Interviewer: The target is the type IV pilus assembly protein PilZ from Nitratidesulfovibrio.

Target sequence: MERRRHARIFLKAYGLNQSCRLHMDGRDRIAQLIDISPGGSRMLLADGNAMPAQGVRGTLLRGENFQLAYLKDVAYTVAWVSGSEFGASFDVDLDASVSGLQADLADLAG

Starting minibinder: SKEEEELVKKAKEALKRYGEIANGDEPKEMRRQAKKDFRKLVFKYAKKLSKKNRRIFFALANLAEAIEDGDKADVEEFEEYLN

Predicted starting complex, target first:
Amino acid sequence: MERRRHARIFLKAYGLNQSCRLHMDGRDRIAQLIDISPGGSRMLLADGNAMPAQGVRGTLLRGENFQLAYLKDVAYTVAWVSGSEFGASFDVDLDASVSGLQADLADLAG
Amino acid sequence: SKEEEELVKKAKEALKRYGEIANGDEPKEMRRQAKKDFRKLVFKYAKKLSKKNRRIFFALANLAEAIEDGDKADVEEFEEYLN
């Protein structure tokens, strides 16, 4: 039903390393966090392992090279899968507004 | 500062130029080069700016990514942020 949630923020715009660690399908995996909003994230999986199915639950454990308190241990549900990408819908929105997330990432980049 | 305000104006102008190229019929290589040129401007100066203007520069960089990605809602929201 809902199609528009929040504006998306692209980590590469900030020059930040996009690598993050997930726990999903019983194992830890490395993904590239392509974009993020308070409600979800687009993830790229390039580790050669199987893509998740829609509805699978997982956890964003942390960014490998970026650290924000509200981005640790974030539970998500896979909302869609397309090629090597999937959409993570956060089960609970991040404790940050779009502008706050943007500002925090800008501060990390500087 | 007046120097930083001028850099912000130049960055906004560079982003507008990128947006015109990205939305036009230009070859992919020209669009890629325009984005690369814009990003060089951002990363050359961002760490030397005040916190306020650094956040503006990265917001402009994020808008460039949104334009390339083609998400109109994101473009419109960030355009309002910059005006």

Designer: Every structure and outcome here is computed, and none is measured.

Interviewer: The first mutant puts arginine in place of the binder's Lys51, which rests against the target's Asp107, and leucine in place of Ala73, which has no lasting contact. How does binding change?

Designer: Predicted binding stays about level. Arg51 forms a salt bridge with Asp107, but the binder's Arg55 and Asp74 lose backbone hydrogen bonds, perhaps offsetting it. The starting design remains the baseline.

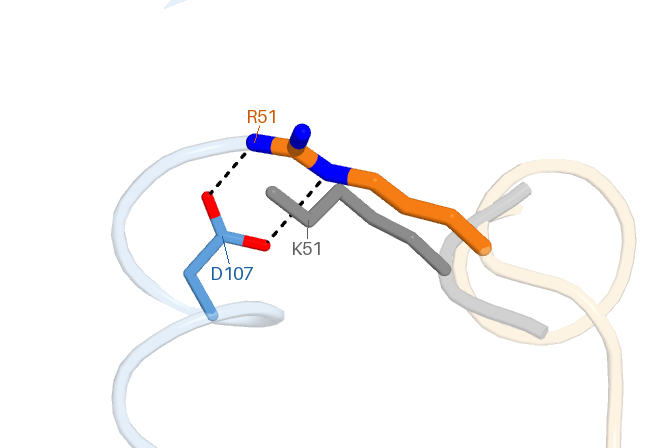
Arginine in place of Lys51 near Asp107, with the old side chain gray, the new one orange and target residues blue. Dashes in these pictures mark polar contacts in a single prediction; only those that persist from model to model count as bonds in the text.

Interviewer: Take leucine in place of Ala73 alone, in helix 4. Positive, negative or null for affinity?

Designer: Null, the prediction says. Leucine finds no stable partner either. The same hydrogen bonds disappear, so their loss does not require Arg51.

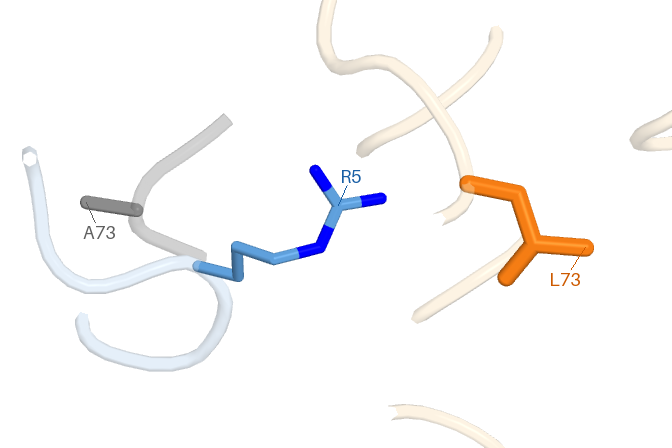
Leucine in place of Ala73 near the target's Arg5, with the old binder overlaid on the new pose.

Interviewer: In helix 2, Phe43 lies against the target's Tyr14 and Gly15. Is binding better with tyrosine in its place?

Designer: No, it's predicted to be worse. Tyrosine hydrogen-bonds to the backbone of the target's Lys12 and Ala13 but leaves Tyr14 and Gly15. The new bonds apparently don't repay the lost packing.

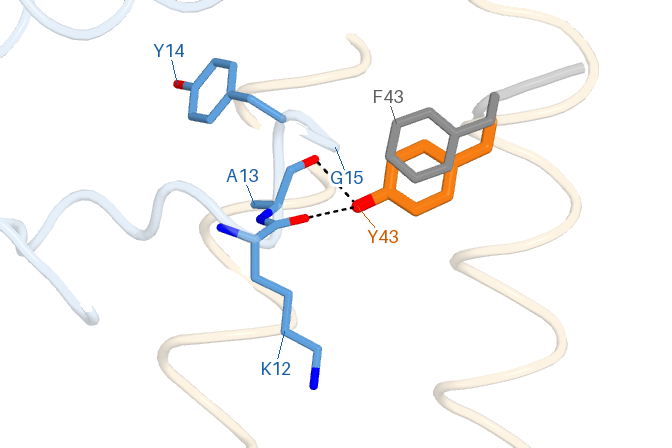
Tyrosine in place of Phe43, with the target's Lys12, Ala13, Tyr14 and Gly15.

Interviewer: Next, in helix 3, leucine in place of Phe58 and glycine in place of Asn62. Phe58 touches the target's Tyr14, Ala106 and Ala109, while Asn62 hydrogen-bonds to the backbone of its Arg8 and Phe10. Will this bind worse?

Designer: Yes, far worse in the prediction, with no reliable placement of the binder. Leucine offers less surface, and glycine has no side-chain amide and destabilizes helices. Either could be responsible.

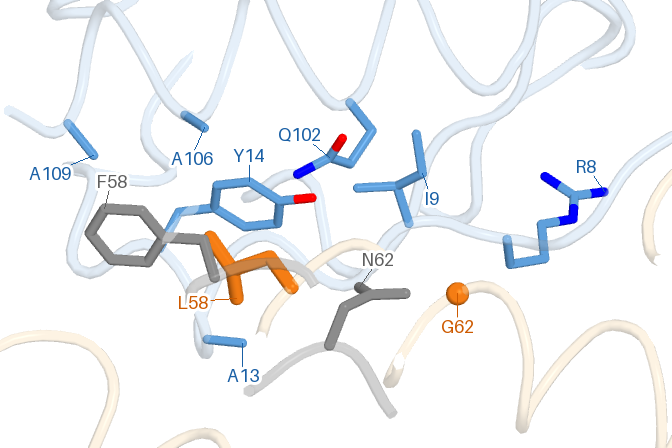
Leucine in place of Phe58 and glycine in place of Asn62, with target residues including Arg8, Tyr14 and Ala106.

Interviewer: What happens with methionine in place of Asn62 and isoleucine in place of Asp74? Both original residues hydrogen-bond to the backbone of the target's Arg8.

Designer: Predicted binding erodes severely, and the docking becomes uncertain. Neither new side chain can replace those bonds, which probably leaves the target loop poorly anchored.

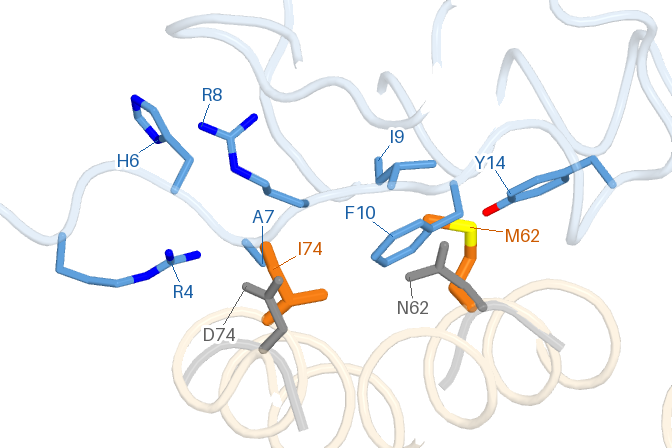
Methionine in place of Asn62 and isoleucine in place of Asp74, overlaid on the earlier pose near the target's Ala7, Arg8 and Phe10.

Interviewer: Rate histidine in place of Lys51, asparagine in place of Arg54 and serine in place of Glu65. The originals touch, respectively, the target's Asp107, its Gly110, and its Phe10, Lys12 and Ala13.

Designer: Strongly negative, as modelled, and no trustworthy complex emerges. Shortening long, charged side chains may sacrifice both reach and electrostatic attraction, but I can't single one out.

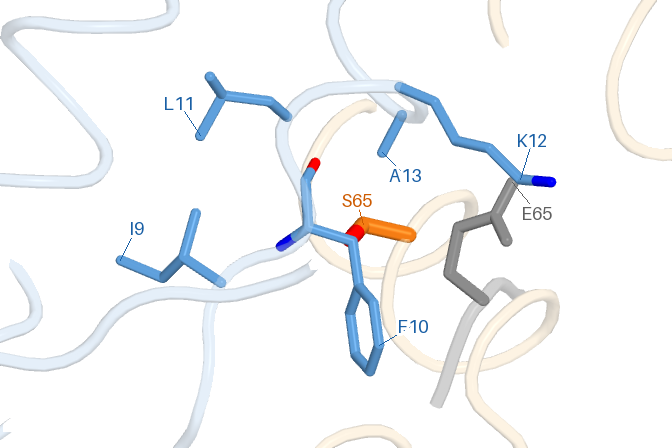
Serine in place of Glu65, overlaid on the earlier pose beside the target's Phe10, Lys12 and Ala13.

Interviewer: Asp69 touches the target's Phe10 and forms a salt bridge with its Arg42. Is binding better with glutamate in its place?

Designer: Better, yes, by prediction. Glutamate keeps both contacts, and the binder's Glu65 gains a salt bridge with the target's Lys12. The extra methylene may let both acids settle more comfortably. This becomes the baseline.

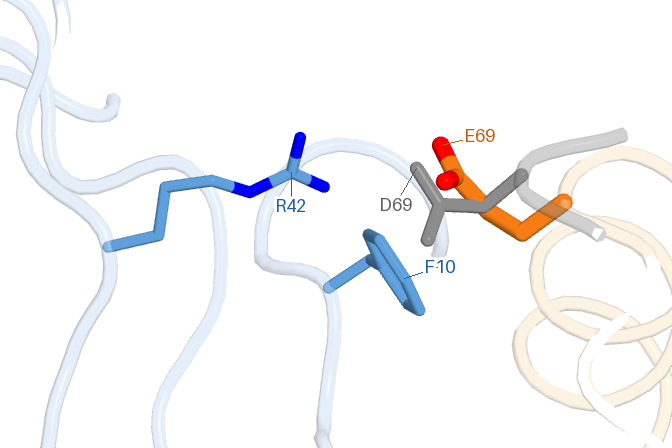
Glutamate in place of Asp69, with the target's Phe10 and Arg42.

Interviewer: Ala59 sits against the target's Gln102. Does arginine in its place bind worse?

Designer: Yes, it's expected to. Arginine only grazes Gln102, and the binder loses Glu65's salt bridge, Arg55's hydrogen bond to Gln102 and Asn62's contact with the target's Tyr14. A long, charged side chain here seems to unsettle its neighbours.

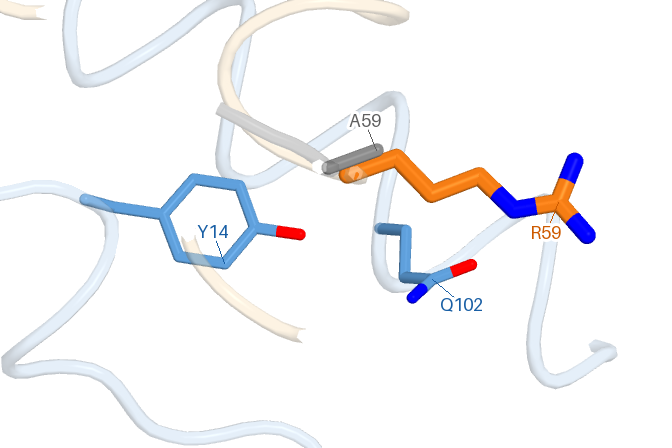
Arginine in place of Ala59, with the target's Tyr14 and Gln102.

Interviewer: Now tyrosine in place of Lys35, lysine in place of Arg55 and leucine in place of Ala61. On the target, Lys35 sits near the like-charged Lys12, Arg55 engages Gln102, Ala103, Ala106 and Asp107, and Ala61 touches Ala13. What's the effect?

Designer: Computed binding is about unchanged, although the binder shifts. Tyr35 removes the charge repulsion, Lys55 gives up the Asp107 salt bridge but hydrogen-bonds to the target's Ser99, and Leu61 only brushes Ala13. Gains and losses may cancel. The baseline stays.

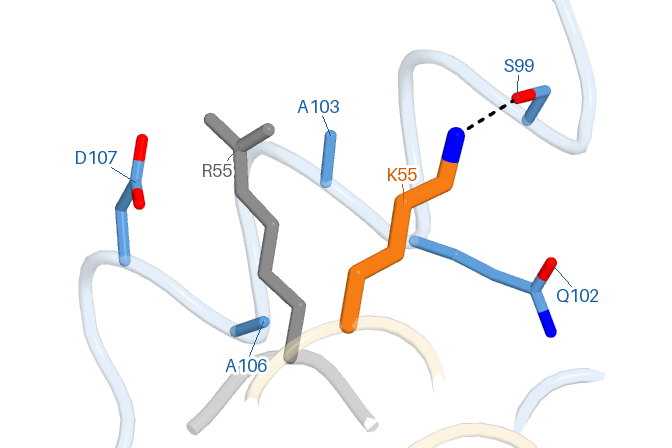
Lysine in place of Arg55, with the target's Ser99, Gln102, Ala103, Ala106 and Asp107.

Interviewer: How would you rate leucine in place of both Ala66 and Tyr81? Ala66 just reaches the target's Phe10, while Tyr81 contacts its Ser99 and hydrogen-bonds to its Gln102.

Designer: Positive, according to the prediction. Leu66 nestles against the target's Arg8 and Phe10, and Leu81 keeps Ser99 without the hydrogen bond. Fuller hydrophobic packing at 66 is a plausible reason, though the substitutions aren't separated. Both enter the baseline.

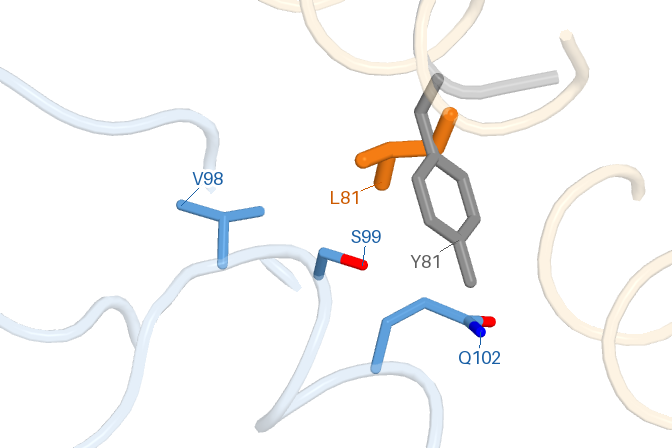
Leucine in place of Tyr81, with the target's Val98, Ser99 and Gln102.

Interviewer: Is binding better with leucine in place of Arg54, which touches the target's Gly110, and methionine in place of Leu66, which lies against its Arg8 and Phe10?

Designer: No, it's predicted to be much worse. Leu54 loses touch with the target, while Met66 keeps the same partners. The binder's Asn62, Glu77 and Leu81 also lose contacts, suggesting a wider loosening, but which substitution causes it is unclear.

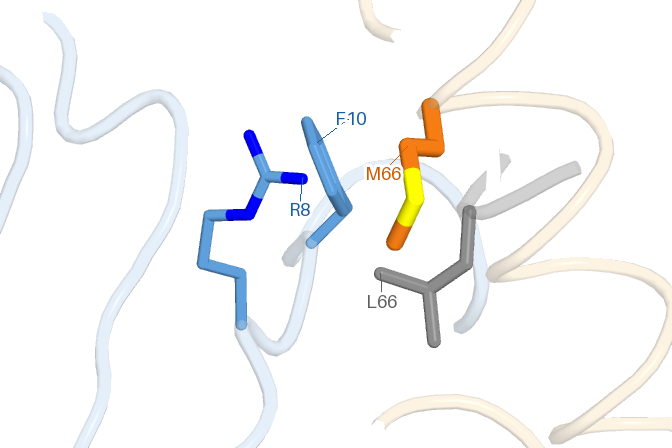
Methionine in place of Leu66, with the target's Arg8 and Phe10.

Interviewer: Consider isoleucine in place of Ala59 and methionine in place of both Leu60 and Phe78. Ala59 skims the target's Tyr14 and Gln102, Leu60 has no regular partner, and Phe78 contacts the target's Ile9, Val98 and Gln102. Will it bind worse?

Designer: No, about equally in the model. Ile59 settles against Gln102, Met60 stays out of contact, and Met78 touches the target only lightly. Packing gained at 59 might offset packing lost at 78. None is kept.

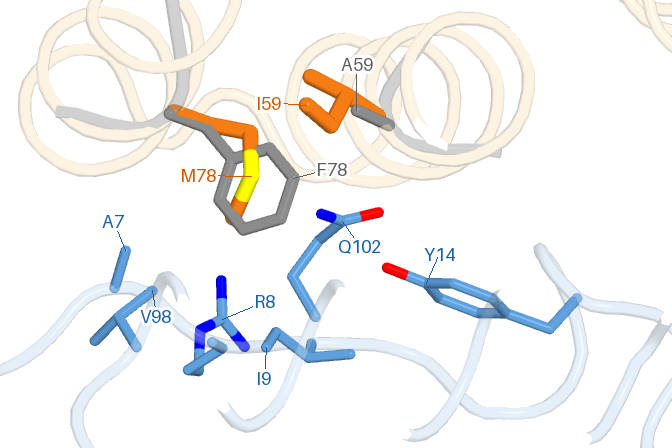
Methionine in place of Phe78 and isoleucine in place of Ala59, with target residues including Ile9, Val98 and Gln102.

Interviewer: What does isoleucine in place of Asp74 do alone? Here the aspartate touches the target's Ala7 and holds its Arg8 by a backbone hydrogen bond and a salt bridge.

Designer: It weakens predicted binding. Isoleucine can make neither polar interaction and merely brushes the target's Arg5 and His6. The complex still forms in the model, hinting that Met62 contributed to the earlier collapse, though the baseline differed then.

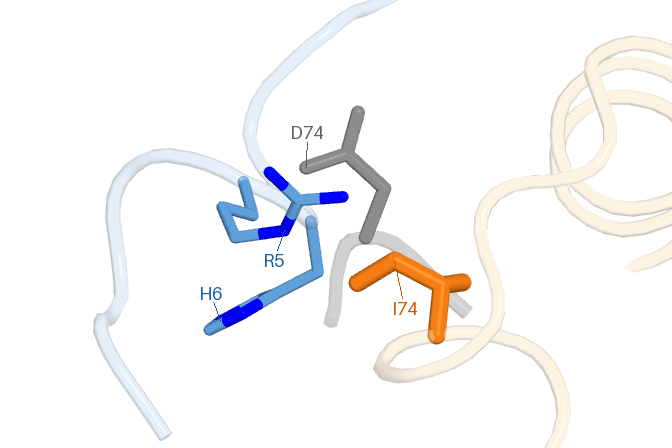
Isoleucine in place of Asp74 near the target's Arg5 and His6, with the old binder overlaid on the new pose.

Interviewer: Rate isoleucine in place of Ala59 by itself, where alanine lightly touches the target's Tyr14 and Gln102.

Designer: Null, by prediction. It meets Gln102 more fully, yet the baseline stands. Unlike arginine it seems to fit, but that contact alone buys little, so it probably wasn't masking much of a cost from Met78.

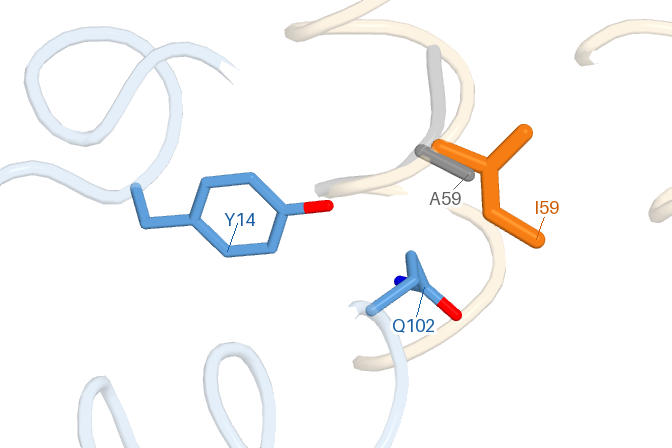
Isoleucine in place of Ala59, with the target's Tyr14 and Gln102.

Interviewer: Is binding better with alanine in place of Phe78, whose ring meets the target's Ile9, Val98 and Gln102?

Designer: No, modelled binding is worse. Alanine can't reach them, and the binder's Asn62, Glu77 and Leu81 lose contacts too. Since methionine was tolerated in combination, this site probably needs hydrophobic bulk more than an aromatic ring.

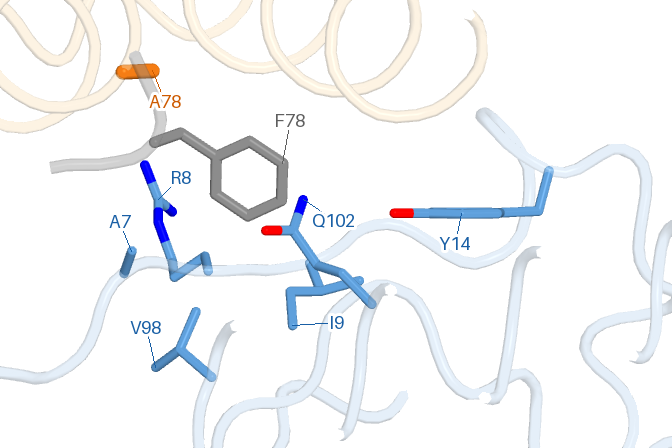
Alanine in place of Phe78, with target residues including Ile9, Val98 and Gln102.

Interviewer: Now alanine in place of Gly19 in helix 1, leucine in place of Phe57 and isoleucine in place of Ala59. Only Ala59 reaches the target, lightly, at Tyr14 and Gln102. Is this mutant going to bind worse?

Designer: No, it's predicted to bind better, and all three join the baseline. Ile59 again rests against Gln102, while Ala19 and Leu57 make no lasting target contact, so contacts don't explain the gain. As Ile59 alone was neutral, the others may help through the binder's fold; alanine favors a helix more than glycine does.

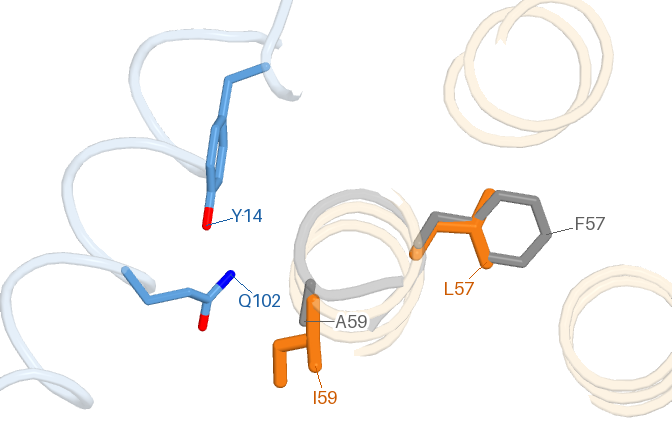
Isoleucine in place of Ala59 and leucine in place of Phe57, with the target's Tyr14 and Gln102.

Interviewer: How does binding change with phenylalanine in place of Asn62 and alanine in place of Leu81? On the target, Asn62 bonds to the Arg8 and Phe10 backbone and touches Ile9 and Tyr14, while Leu81 meets Ser99 and Gln102.

Designer: Predicted binding falls sharply, leaving no dependable arrangement of the two proteins. The ring can't supply asparagine's hydrogen bonds and may crowd the loop, while alanine removes packing. Every mutant lacking Asn62 fares this way, though each carries another substitution.

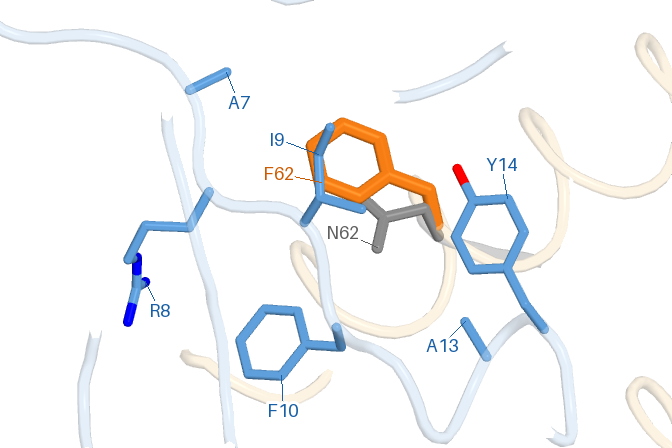
Phenylalanine in place of Asn62, overlaid on the earlier pose with target residues including Arg8, Ile9, Phe10 and Tyr14.

Interviewer: Which design is best overall?

Designer: The one carrying Ala19, Leu57, Ile59, Leu66, Glu69 and Leu81. It is predicted to bind far better than the start, with a confidently modelled interface.

Final sequence: SKEEEELVKKAKEALKRYAEIANGDEPKEMRRQAKKDFRKLVFKYAKKLSKKNRRILFILANLAELIEEGDKADVEEFEELLN

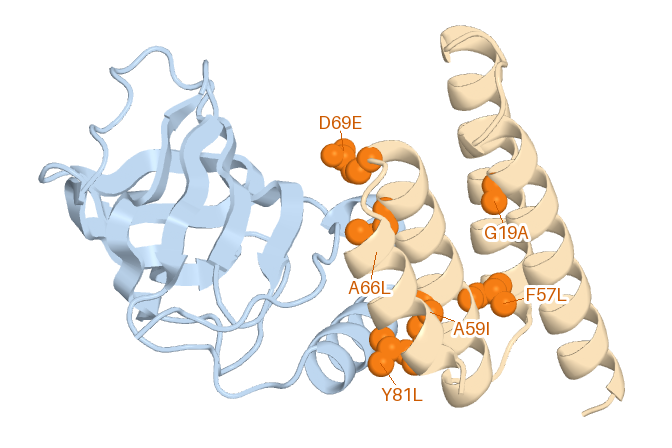
The whole final complex, with the target pale blue, the binder pale orange and side chains that differ from the start as orange spheres.

Interviewer: What does this target want from a binder?

Designer: The predictions favor polar side chains that grip the target's loop from Ala7 to Phe10. The binder's Asn62, Asp74 and Glu77 hydrogen-bond to that backbone. Acids suit the nearby positive charges: Asp71 and Asp74 pair with the target's Arg8, and Glu65 with its Lys12. Glutamate is preferred to aspartate at binder position 69, although its salt bridge to the target's Arg42 is absent from the final model.

Around those anchors, they favor hydrophobic packing: Phe43 and Phe58 against the target's Tyr14, Leu66 against its Phe10, a bulky residue at 78 against its Ile9 and Val98, and Leu81 by its Ser99 and Gln102. Binder position 59 accepts alanine or isoleucine.

They disfavor tyrosine at 43, arginine at 59, isoleucine at 74 and alanine at 78. Replacing Asn62 or Arg54 also looks risky, though that evidence comes only from combined substitutions. An added salt bridge or hydrogen bond brings no assured gain in predicted binding when existing contacts are lost along the way.